Interviewer: The starting design is an 87-residue minibinder: MSERYEELVERAAKYGVDPEEVRELIEEYIESGGTEESKNEALERAKEMAEEAGAKNPEKVARRVMGLIALYVYREYAGDDEFPFFQ

Its target is a DUF6922 domain-containing protein from Bacteroidota: MLFDDWKDKDPLEVSPTLLWDYDLSTFDWEKGKVIVVQRIVERGWDNDFYAAMQLYGGLEAFIEIVKQVPYLNERDMNFVSKAFQIDLNDLQCYKNKQYREQLLNS

The two are predicted to dock like this:
């Protein structure tokens, strides 16, 4: 699985440029964890993934946050499903996409 | 090439490796389908690149370079169900 070596990394920080629109001196990283993880999936590099895993308590904790992300485009949705072995039906962003499509087709 | 591809090359090259060799490595990894065998071959080539650049720990540099490349390829090809890595 991608990033399963996260314990071997030196301490890392999530790139501030992913959160350019927030005042990081007052940002609550726990309350904002879904926003942080969404930005990492959308635009992060490998060190941003490792930094979030260190911050939130490991690879499995990171995966649980990914499941809560409310929107990802189709490419990023497929990426997290395949890279982290997450069933699409366990992703909130996929459930939300299916609900929107059902509304359009009704 | 995309802006994201050029950023990948720049970030990988900051580990001291030749950016033109990085481009060749990316293209060969994609052409091979990103398989586990091709990843191991790419790691060995990245290690040789790091050795030529004088790295203290060429294997560590190679793993960091390949971490960037693998992430890029996974994202770019995640929509292609026939890409060998995802089979």
């Amino acid at each position: 699985m991608l990033f399963d070596d996260w314990k071997d990394k030196d301490p890392l920080e999530v790139s501030p440029t992913l959160l350019w629109d927030y005042d990081l001196s007052t940002f609550d990283w726990e309350k904002g964890k879904v926003i942080v993880v969404q930005r990492i999936v959308e635009r992060g590099w490998d060190n941003d993934f490792y930094a979030a895993m260190q911050l939130y308590g490991g690879l499995e904790a990171f995966i649980e946050i990914v499941k809560q992300v409310p929107y990802l485009n189709e490419r990023d949705m497929n990426f997290v499903s395949k890279a982290f072995q997450i069933d699409l039906n366990d992703l909130q962003c996929y459930k939300n996409k299916q609900y929107r499509e059902q509304l359009l087709n009704s | 090439m995309s802006e994201r591809y050029e950023e990948l090359v720049e970030r990988a090259a900051k580990y001291g490796v030749d950016p033109e060799e990085v481009r060749e490595l990316i293209e060969e990894y994609i052409e091979s389908g990103g398989t586990e065998e091709s990843k191991n071959e790419a790691l060995e080539r990245a290690k040789e690149m790091a050795e030529e650049a004088g790295a203290k720990n060429p294997e560590k540099v190679a793993r960091r370079v390949m971490g960037l490349i693998a992430l890029y390829v996974y994202r770019e090809y995640a929509g292609d169900d026939e890409f060998p890595f995802f089979q």

How do they sit together?

Designer: Every structure and outcome here is computed, not measured. From binder helix 1, Arg4, Glu7, Leu8 and Arg11 gather around target Trp45. Helix 4 adds Leu68 and Leu71 there, while Leu71 and Tyr74 meet target Phe79. The following loop reaches target Lys82 through Ala78, Asp81 and Phe86.

Interviewer: We compare each binder mutant with the incumbent, the best design so far. Arg64 grazes target Asp46, and Glu76 forms a salt bridge with target Arg75. Is R64K+E76D neutral for binding?

Designer: No, it's predicted to be detrimental, so the start stays. Lys64 still grazes target Asp46, but Asp76 loses the bridge, perhaps through shorter reach. Binder Leu68 also loses its backbone hydrogen bond to target Asp46.

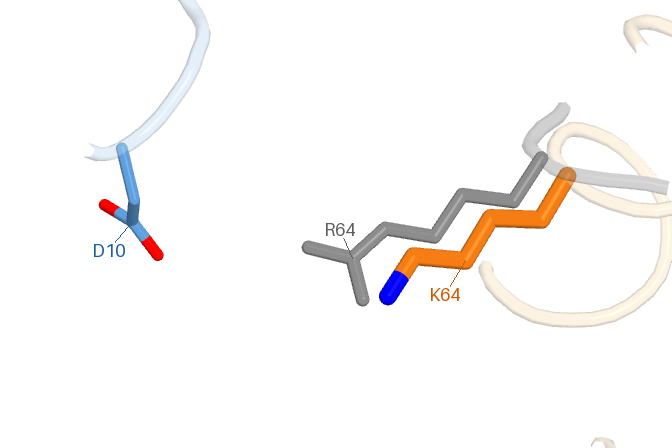
R64K near target Asp10, with the old side chain gray, the new one orange and the target blue. The close-ups each come from a single predicted structure, whose polar contacts are dashed; the text goes by what most predictions agree on, which may be fewer bonds.

Interviewer: In the binder's loop, Gly79 only brushes target Asn78. Would G79D compromise the hold?

Designer: Unlikely; the modelled hold tightens, and G79D is kept. Asp79 hydrogen-bonds to target Asn78 and rests against target Arg75. A carboxylate plausibly suits this polar, positive patch, where glycine offers no side chain.

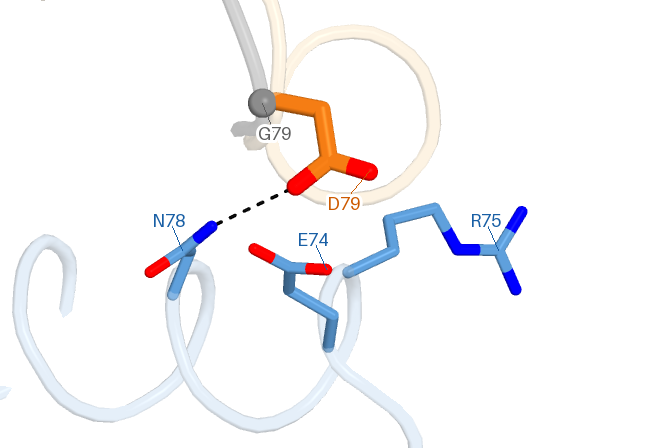
G79D with target Glu74, Arg75 and Asn78.

Interviewer: Binder Ala78 nestles against target Asn78 and Phe79, its backbone hydrogen-bonded to target Lys82. With A78T, is binding tightened or loosened?

Designer: Greatly loosened, by the look of the prediction. Of those partners, Thr78 keeps only Asn78, and binder Arg4 loses its hydrogen bonds to the target backbone. A branched side chain may be too bulky here.

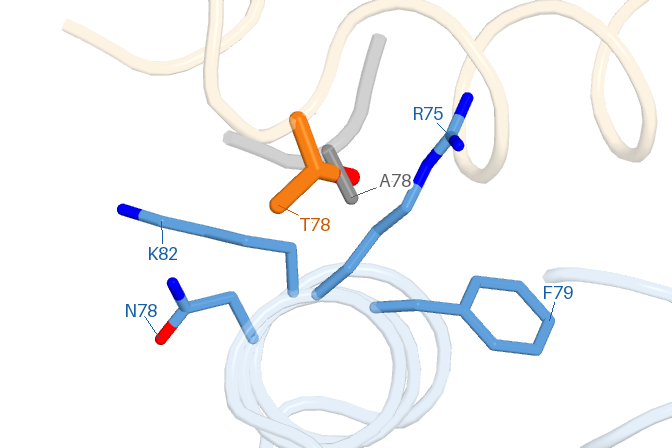
A78T with target Arg75, Asn78, Phe79 and Lys82.

Interviewer: Leu8 leans on target Trp45, while Arg64 skims target Asp46 and Asn47. Is L8K+R64V a neutral change?

Designer: No, it's predicted to be very detrimental. Both new residues make only glancing contacts, and binder Arg4 lets go of target Arg43, Gly44 and Trp45. Lysine probably covers the tryptophan poorly, though either mutation could be responsible.

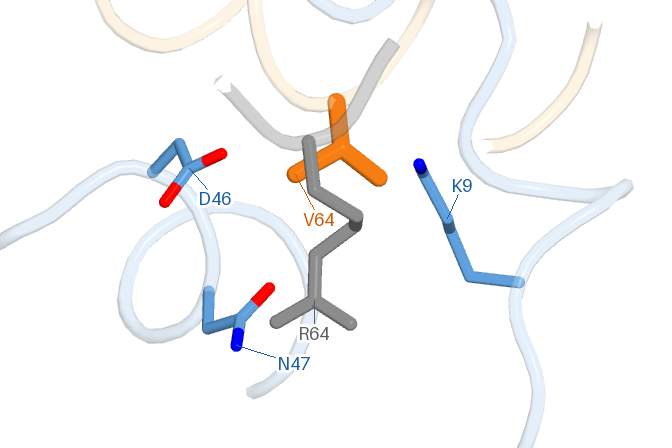
R64V with target Lys9, Asp46 and Asn47.

Interviewer: Would E76D alone, shortening the binder's salt-bridge partner for target Arg75, compromise the hold?

Designer: Yes, the prediction suggests so. Asp76 keeps the bridge this time, so the contacts don't explain the decline.

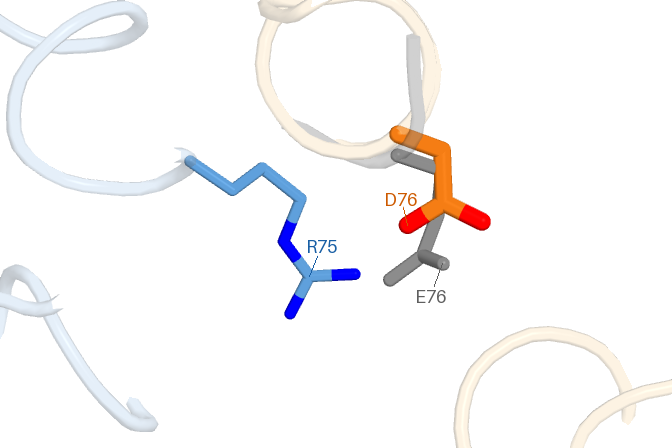
E76D with target Arg75.

Interviewer: Take E44R+A78Y+D79A. Glu44, in binder helix 3, has no steady partner, while Ala78 and Asp79 together engage target Arg75, Asn78, Phe79 and Lys82. Tighter or looser?

Designer: Much looser, as modelled. Arg44 stays unengaged, Tyr78 rests only on target Lys82, and Ala79 loses the hydrogen bond to target Asn78. Binder Phe86 also leaves that lysine. The loop mutations seem the likelier cause.

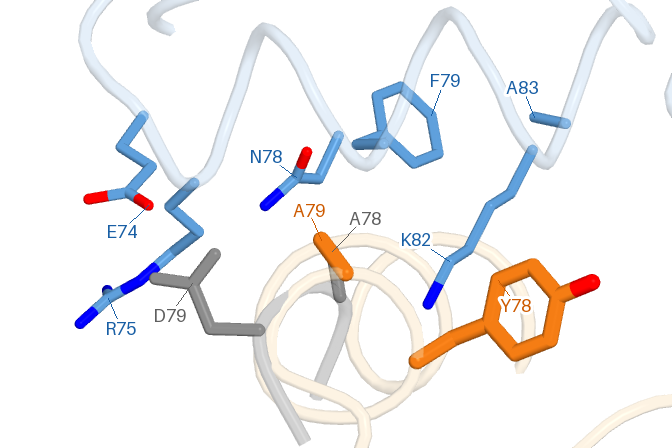
D79A and A78Y with target Glu74, Arg75, Asn78, Phe79, Lys82 and Ala83.

Interviewer: Binder Arg4 and Arg75 both hydrogen-bond to the target backbone, and Leu71 sits among target Trp45, Asp46, Phe49 and Phe79. Is R4Y+L71Y+R75N neutral?

Designer: No, predicted binding is far worse. The mutant can't be placed reliably, so its contacts are unknown. Crowding at position 71 and the loss of both arginines are possible causes.

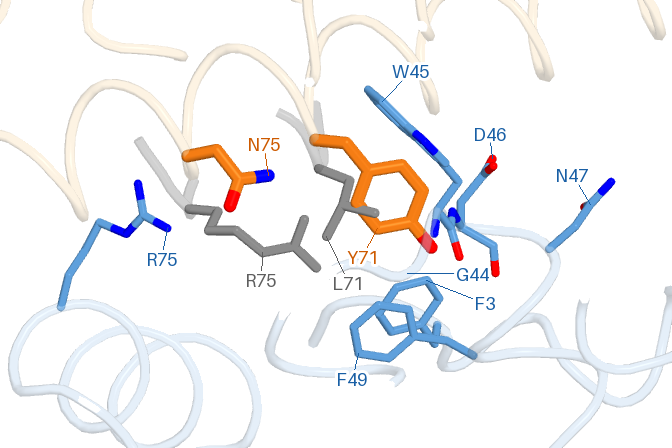
L71Y and R75N, laid onto the earlier design's pose, with target Phe3, Gly44, Trp45, Asp46, Asn47, Phe49 and Arg75.

Interviewer: Glu7 hydrogen-bonds to target Trp45, and Ala78 and Phe86 both meet target Lys82. Would E7I+A78M+F86Y compromise the hold?

Designer: Yes, severely, in the prediction. The binder shifts: Ile7 has no steady partner, Met78's backbone bonds to target Arg75, and Tyr86 merely brushes that arginine. Disturbing both ends of the interface may unseat it.

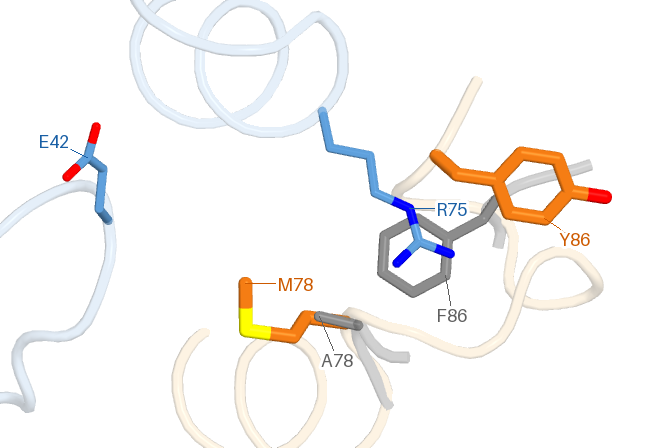
A78M and F86Y with target Glu42 and Arg75, the old binder laid onto the new pose.

Interviewer: With F86L, replacing the ring that lies against target Lys82, is binding tightened or loosened?

Designer: Seemingly neither, as computed, so the incumbent stays. Leu86 meets the same lysine, suggesting this contact needs no aromatic ring.

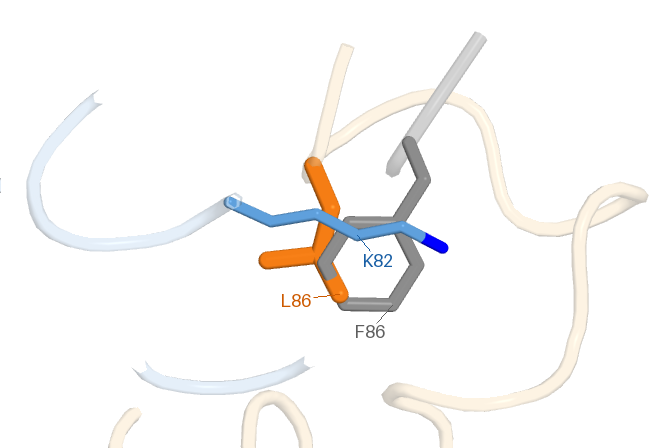
F86L with target Lys82.

Interviewer: Arg4 bonds to the backbone of target Arg43 and Gly44, while Tyr15 and Arg64 graze target Asn47. Is R4K+Y15R+R64Y neutral?

Designer: No, it's expected to be strongly detrimental. Lys4 stays on target Trp45 and Arg43 but loses target Gly44; Arg15 and Tyr64 remain peripheral. Arginine's forked tip may bridge the backbone better, though the other mutations could matter as much.

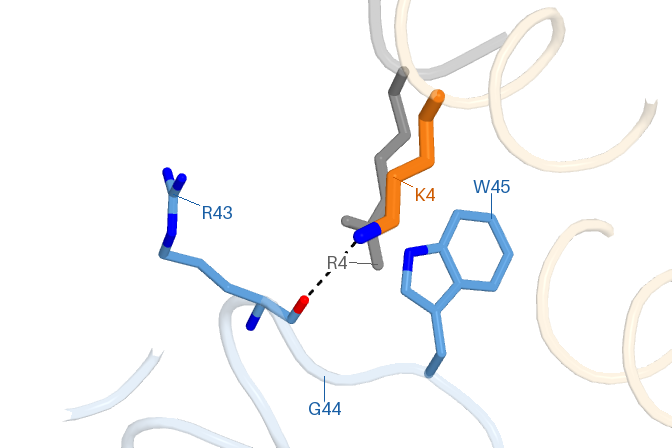
R4K with target Arg43, Gly44 and Trp45.

Interviewer: E76W replaces the glutamate paired with target Arg75. Would that compromise the hold?

Designer: Yes, the modelled hold weakens. Trp76 hardly reaches the arginine, so its ring apparently fails to replace the salt bridge.

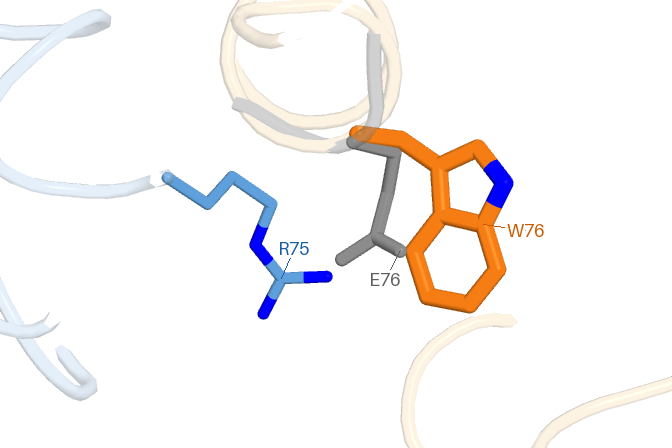
E76W with target Arg75.

Interviewer: Binder Arg75 bonds to target Val41's backbone and touches target Phe79; Asp79 engages target Arg75 and Asn78. Does R75L+D79V tighten or loosen binding?

Designer: It loosens predicted binding considerably. Leu75 touches target Phe79 and Val79 touches target Asn78, but both hydrogen bonds disappear. Nonpolar contact alone seems insufficient for this pair.

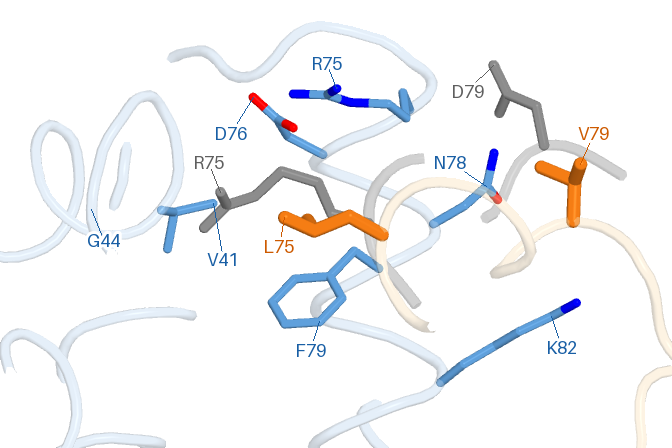
R75L and D79V with target Val41, Gly44, Arg75, Asp76, Asn78, Phe79 and Lys82.

Interviewer: Arg64 only skims target Asp46 and Asn47. Is R64F by itself neutral?

Designer: No, it's predicted to be very detrimental. Phe64 skims the same residues, so contacts don't explain it. A hydrophobic ring may be ill suited to these polar surroundings.

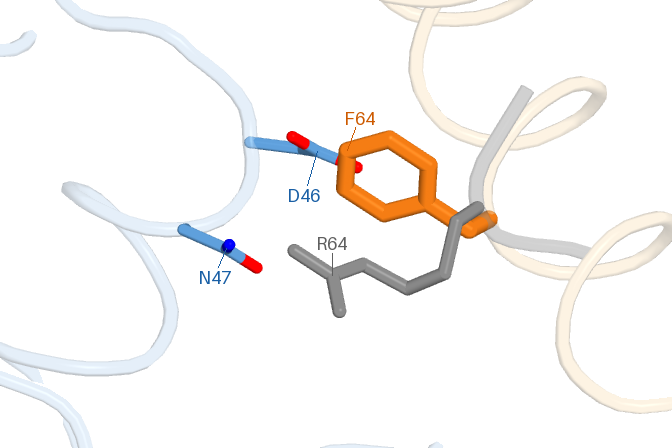
R64F with target Asp46 and Asn47.

Interviewer: Leu68 and Leu71 cover target Trp45 and Asp46, and Ala78 fits against target Asn78 and Phe79. Would L68A+L71M+A78Y compromise the hold?

Designer: Yes, badly, as modelled. Tyr78 gains contacts, but Ala68 scarcely reaches target Trp45, Met71 touches only target Phe3, Phe49 and Phe79, and binder Glu7 leaves the tryptophan too. Uncovering that ring probably outweighs any gain.

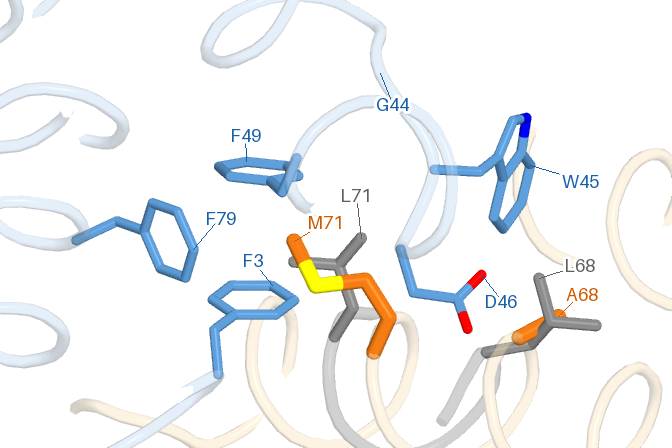
L71M and L68A with target Phe3, Gly44, Trp45, Asp46, Phe49 and Phe79.

Interviewer: Arg11 lies on target Trp45, and Tyr74 on target Leu2 and Phe79. With R11K+Y74H, is binding tighter or looser?

Designer: Looser, by the look of the model. The binder shifts, with Lys11 pairing with target Asp46 and His74 hydrogen-bonding to target Arg75 and Asp76. Binder Arg4 and Glu7 lose their hydrogen bonds, which the new ones apparently don't make up for.

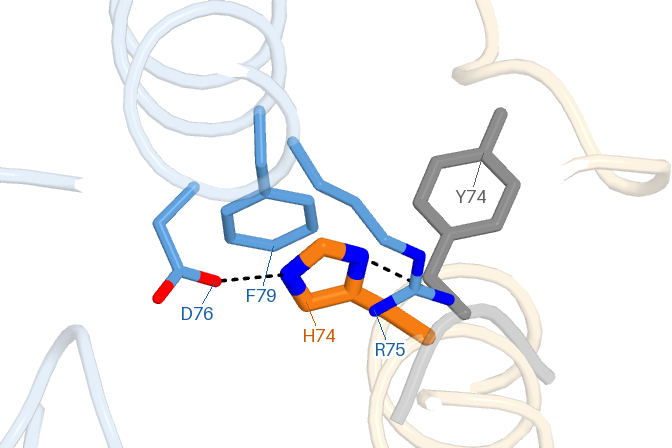
Y74H with target Arg75, Asp76 and Phe79, the old binder laid onto the new pose.

Interviewer: R11K+Y74D replaces the same two residues, with the same starting contacts. Is it neutral?

Designer: No, it's predicted to be beneficial, and both mutations join G79D. Lys11 stays on target Trp45, Asp74 keeps target Phe79, and binder Phe85 takes over from Phe86 at target Lys82 while also reaching that phenylalanine. Keeping helix 1 seated may help, but this mutant can't apportion the credit.

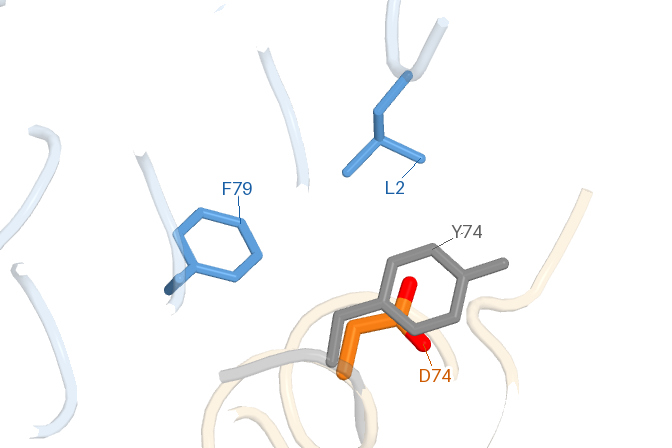
Y74D with target Leu2 and Phe79.

Interviewer: In this incumbent, Leu68 touches target Trp45 and Phe86 has no steady partner. Would L68F+F86M compromise the hold?

Designer: Yes, predicted binding falls sharply, and no dependable arrangement emerges. Since position 86 tolerates leucine in the previous incumbent, I suspect Phe68 crowds the tryptophan.

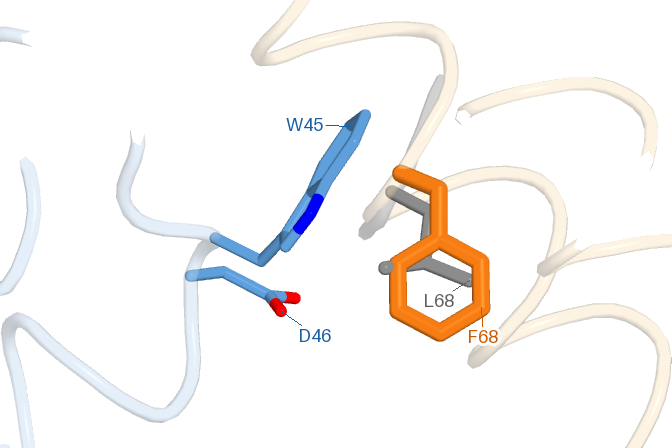
L68F with target Trp45 and Asp46.

Interviewer: Binder Asp74 touches only target Phe79. Does D74Y, restoring tyrosine, tighten or loosen binding?

Designer: It tightens it in the prediction, and is kept. Tyr74 spreads across target Leu2, Phe79, Lys82 and Ala83, a largely nonpolar surface that probably prefers a ring to a carboxylate. Binder Lys60 also gains a salt bridge to target Asp10. Only R11K now separates this design from the G79D incumbent, which suggests that lysine helps.

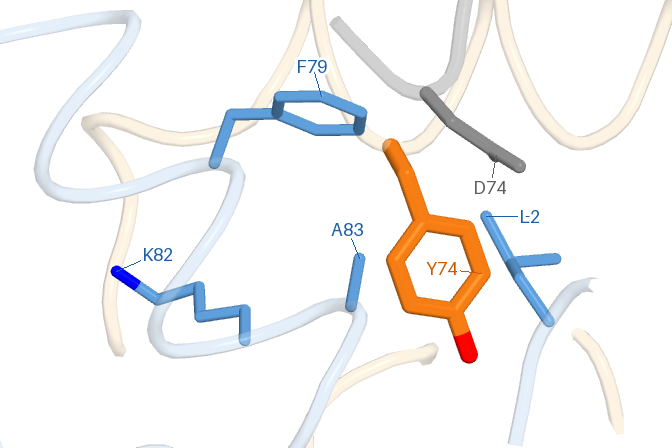
D74Y with target Leu2, Phe79, Lys82 and Ala83.

Interviewer: Arg64 now pairs with target Asp46, Leu71 sits among the target's aromatic rings, and binder Arg75 bonds to target Glu42 and Asp76, close to the like-charged target Arg75. Is R64E+L71I+R75W neutral?

Designer: No, it's computed to be beneficial, and all three are kept. Glu64 pairs with target Lys9 and hydrogen-bonds to target Asn47, despite lying near target Asp46. Ile71 adds target Phe3 to leucine's contacts. Trp75 lies against target Arg75 and Phe79 and hydrogen-bonds to target Asp76, plausibly relieving repulsion while retaining a polar link. No one mutation can claim the gain.

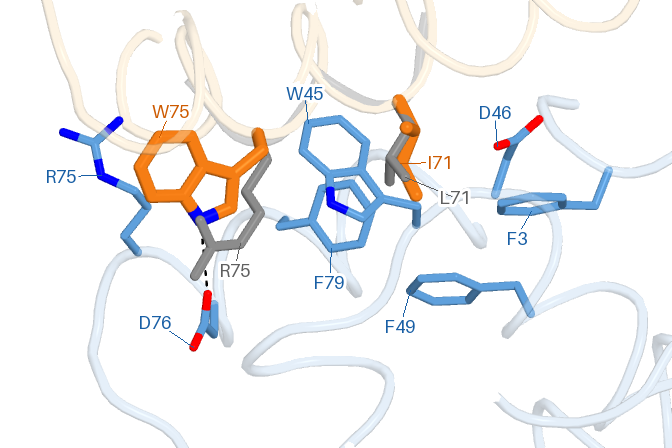
L71I and R75W with target Phe3, Trp45, Asp46, Phe49, Arg75, Asp76 and Phe79.

Interviewer: Which design comes out best overall?

Designer: That one, carrying R11K+R64E+L71I+R75W+G79D. Its predicted binding is far better than the start's, and its interface is modelled with confidence. Its sequence is: MSERYEELVEKAAKYGVDPEEVRELIEEYIESGGTEESKNEALERAKEMAEEAGAKNPEKVAREVMGLIAIYVYWEYADDDEFPFFQ

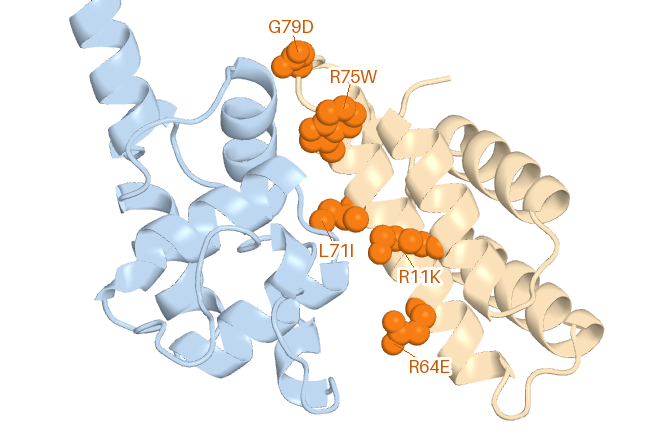
The whole final complex, target pale blue and binder pale orange, with side chains that differ from the start as orange spheres.

Interviewer: So what does this target want from a binder?

Designer: The predictions favor covering target Trp45 and Phe79 together. Around the tryptophan, they favor hydrogen bonds from binder Arg4 and Glu7, with packing from Leu8, Lys11 and Leu68. Aliphatic Ile71 spans both rings, and aromatic Tyr74 and Trp75 cover the phenylalanine side. Around that core, they favor a small Ala78, glutamate at 76, aspartate at 79 and a charged residue at 64, while 86 accepts phenylalanine or leucine.

Single mutations argue against phenylalanine at 64, threonine at 78, and aspartate or tryptophan at 76. Combined mutants suggest, less certainly, avoiding charge at 8, resizing Leu68, placing large rings at 71 or 78, and stripping the hydrogen-bonding groups from 75 and 79.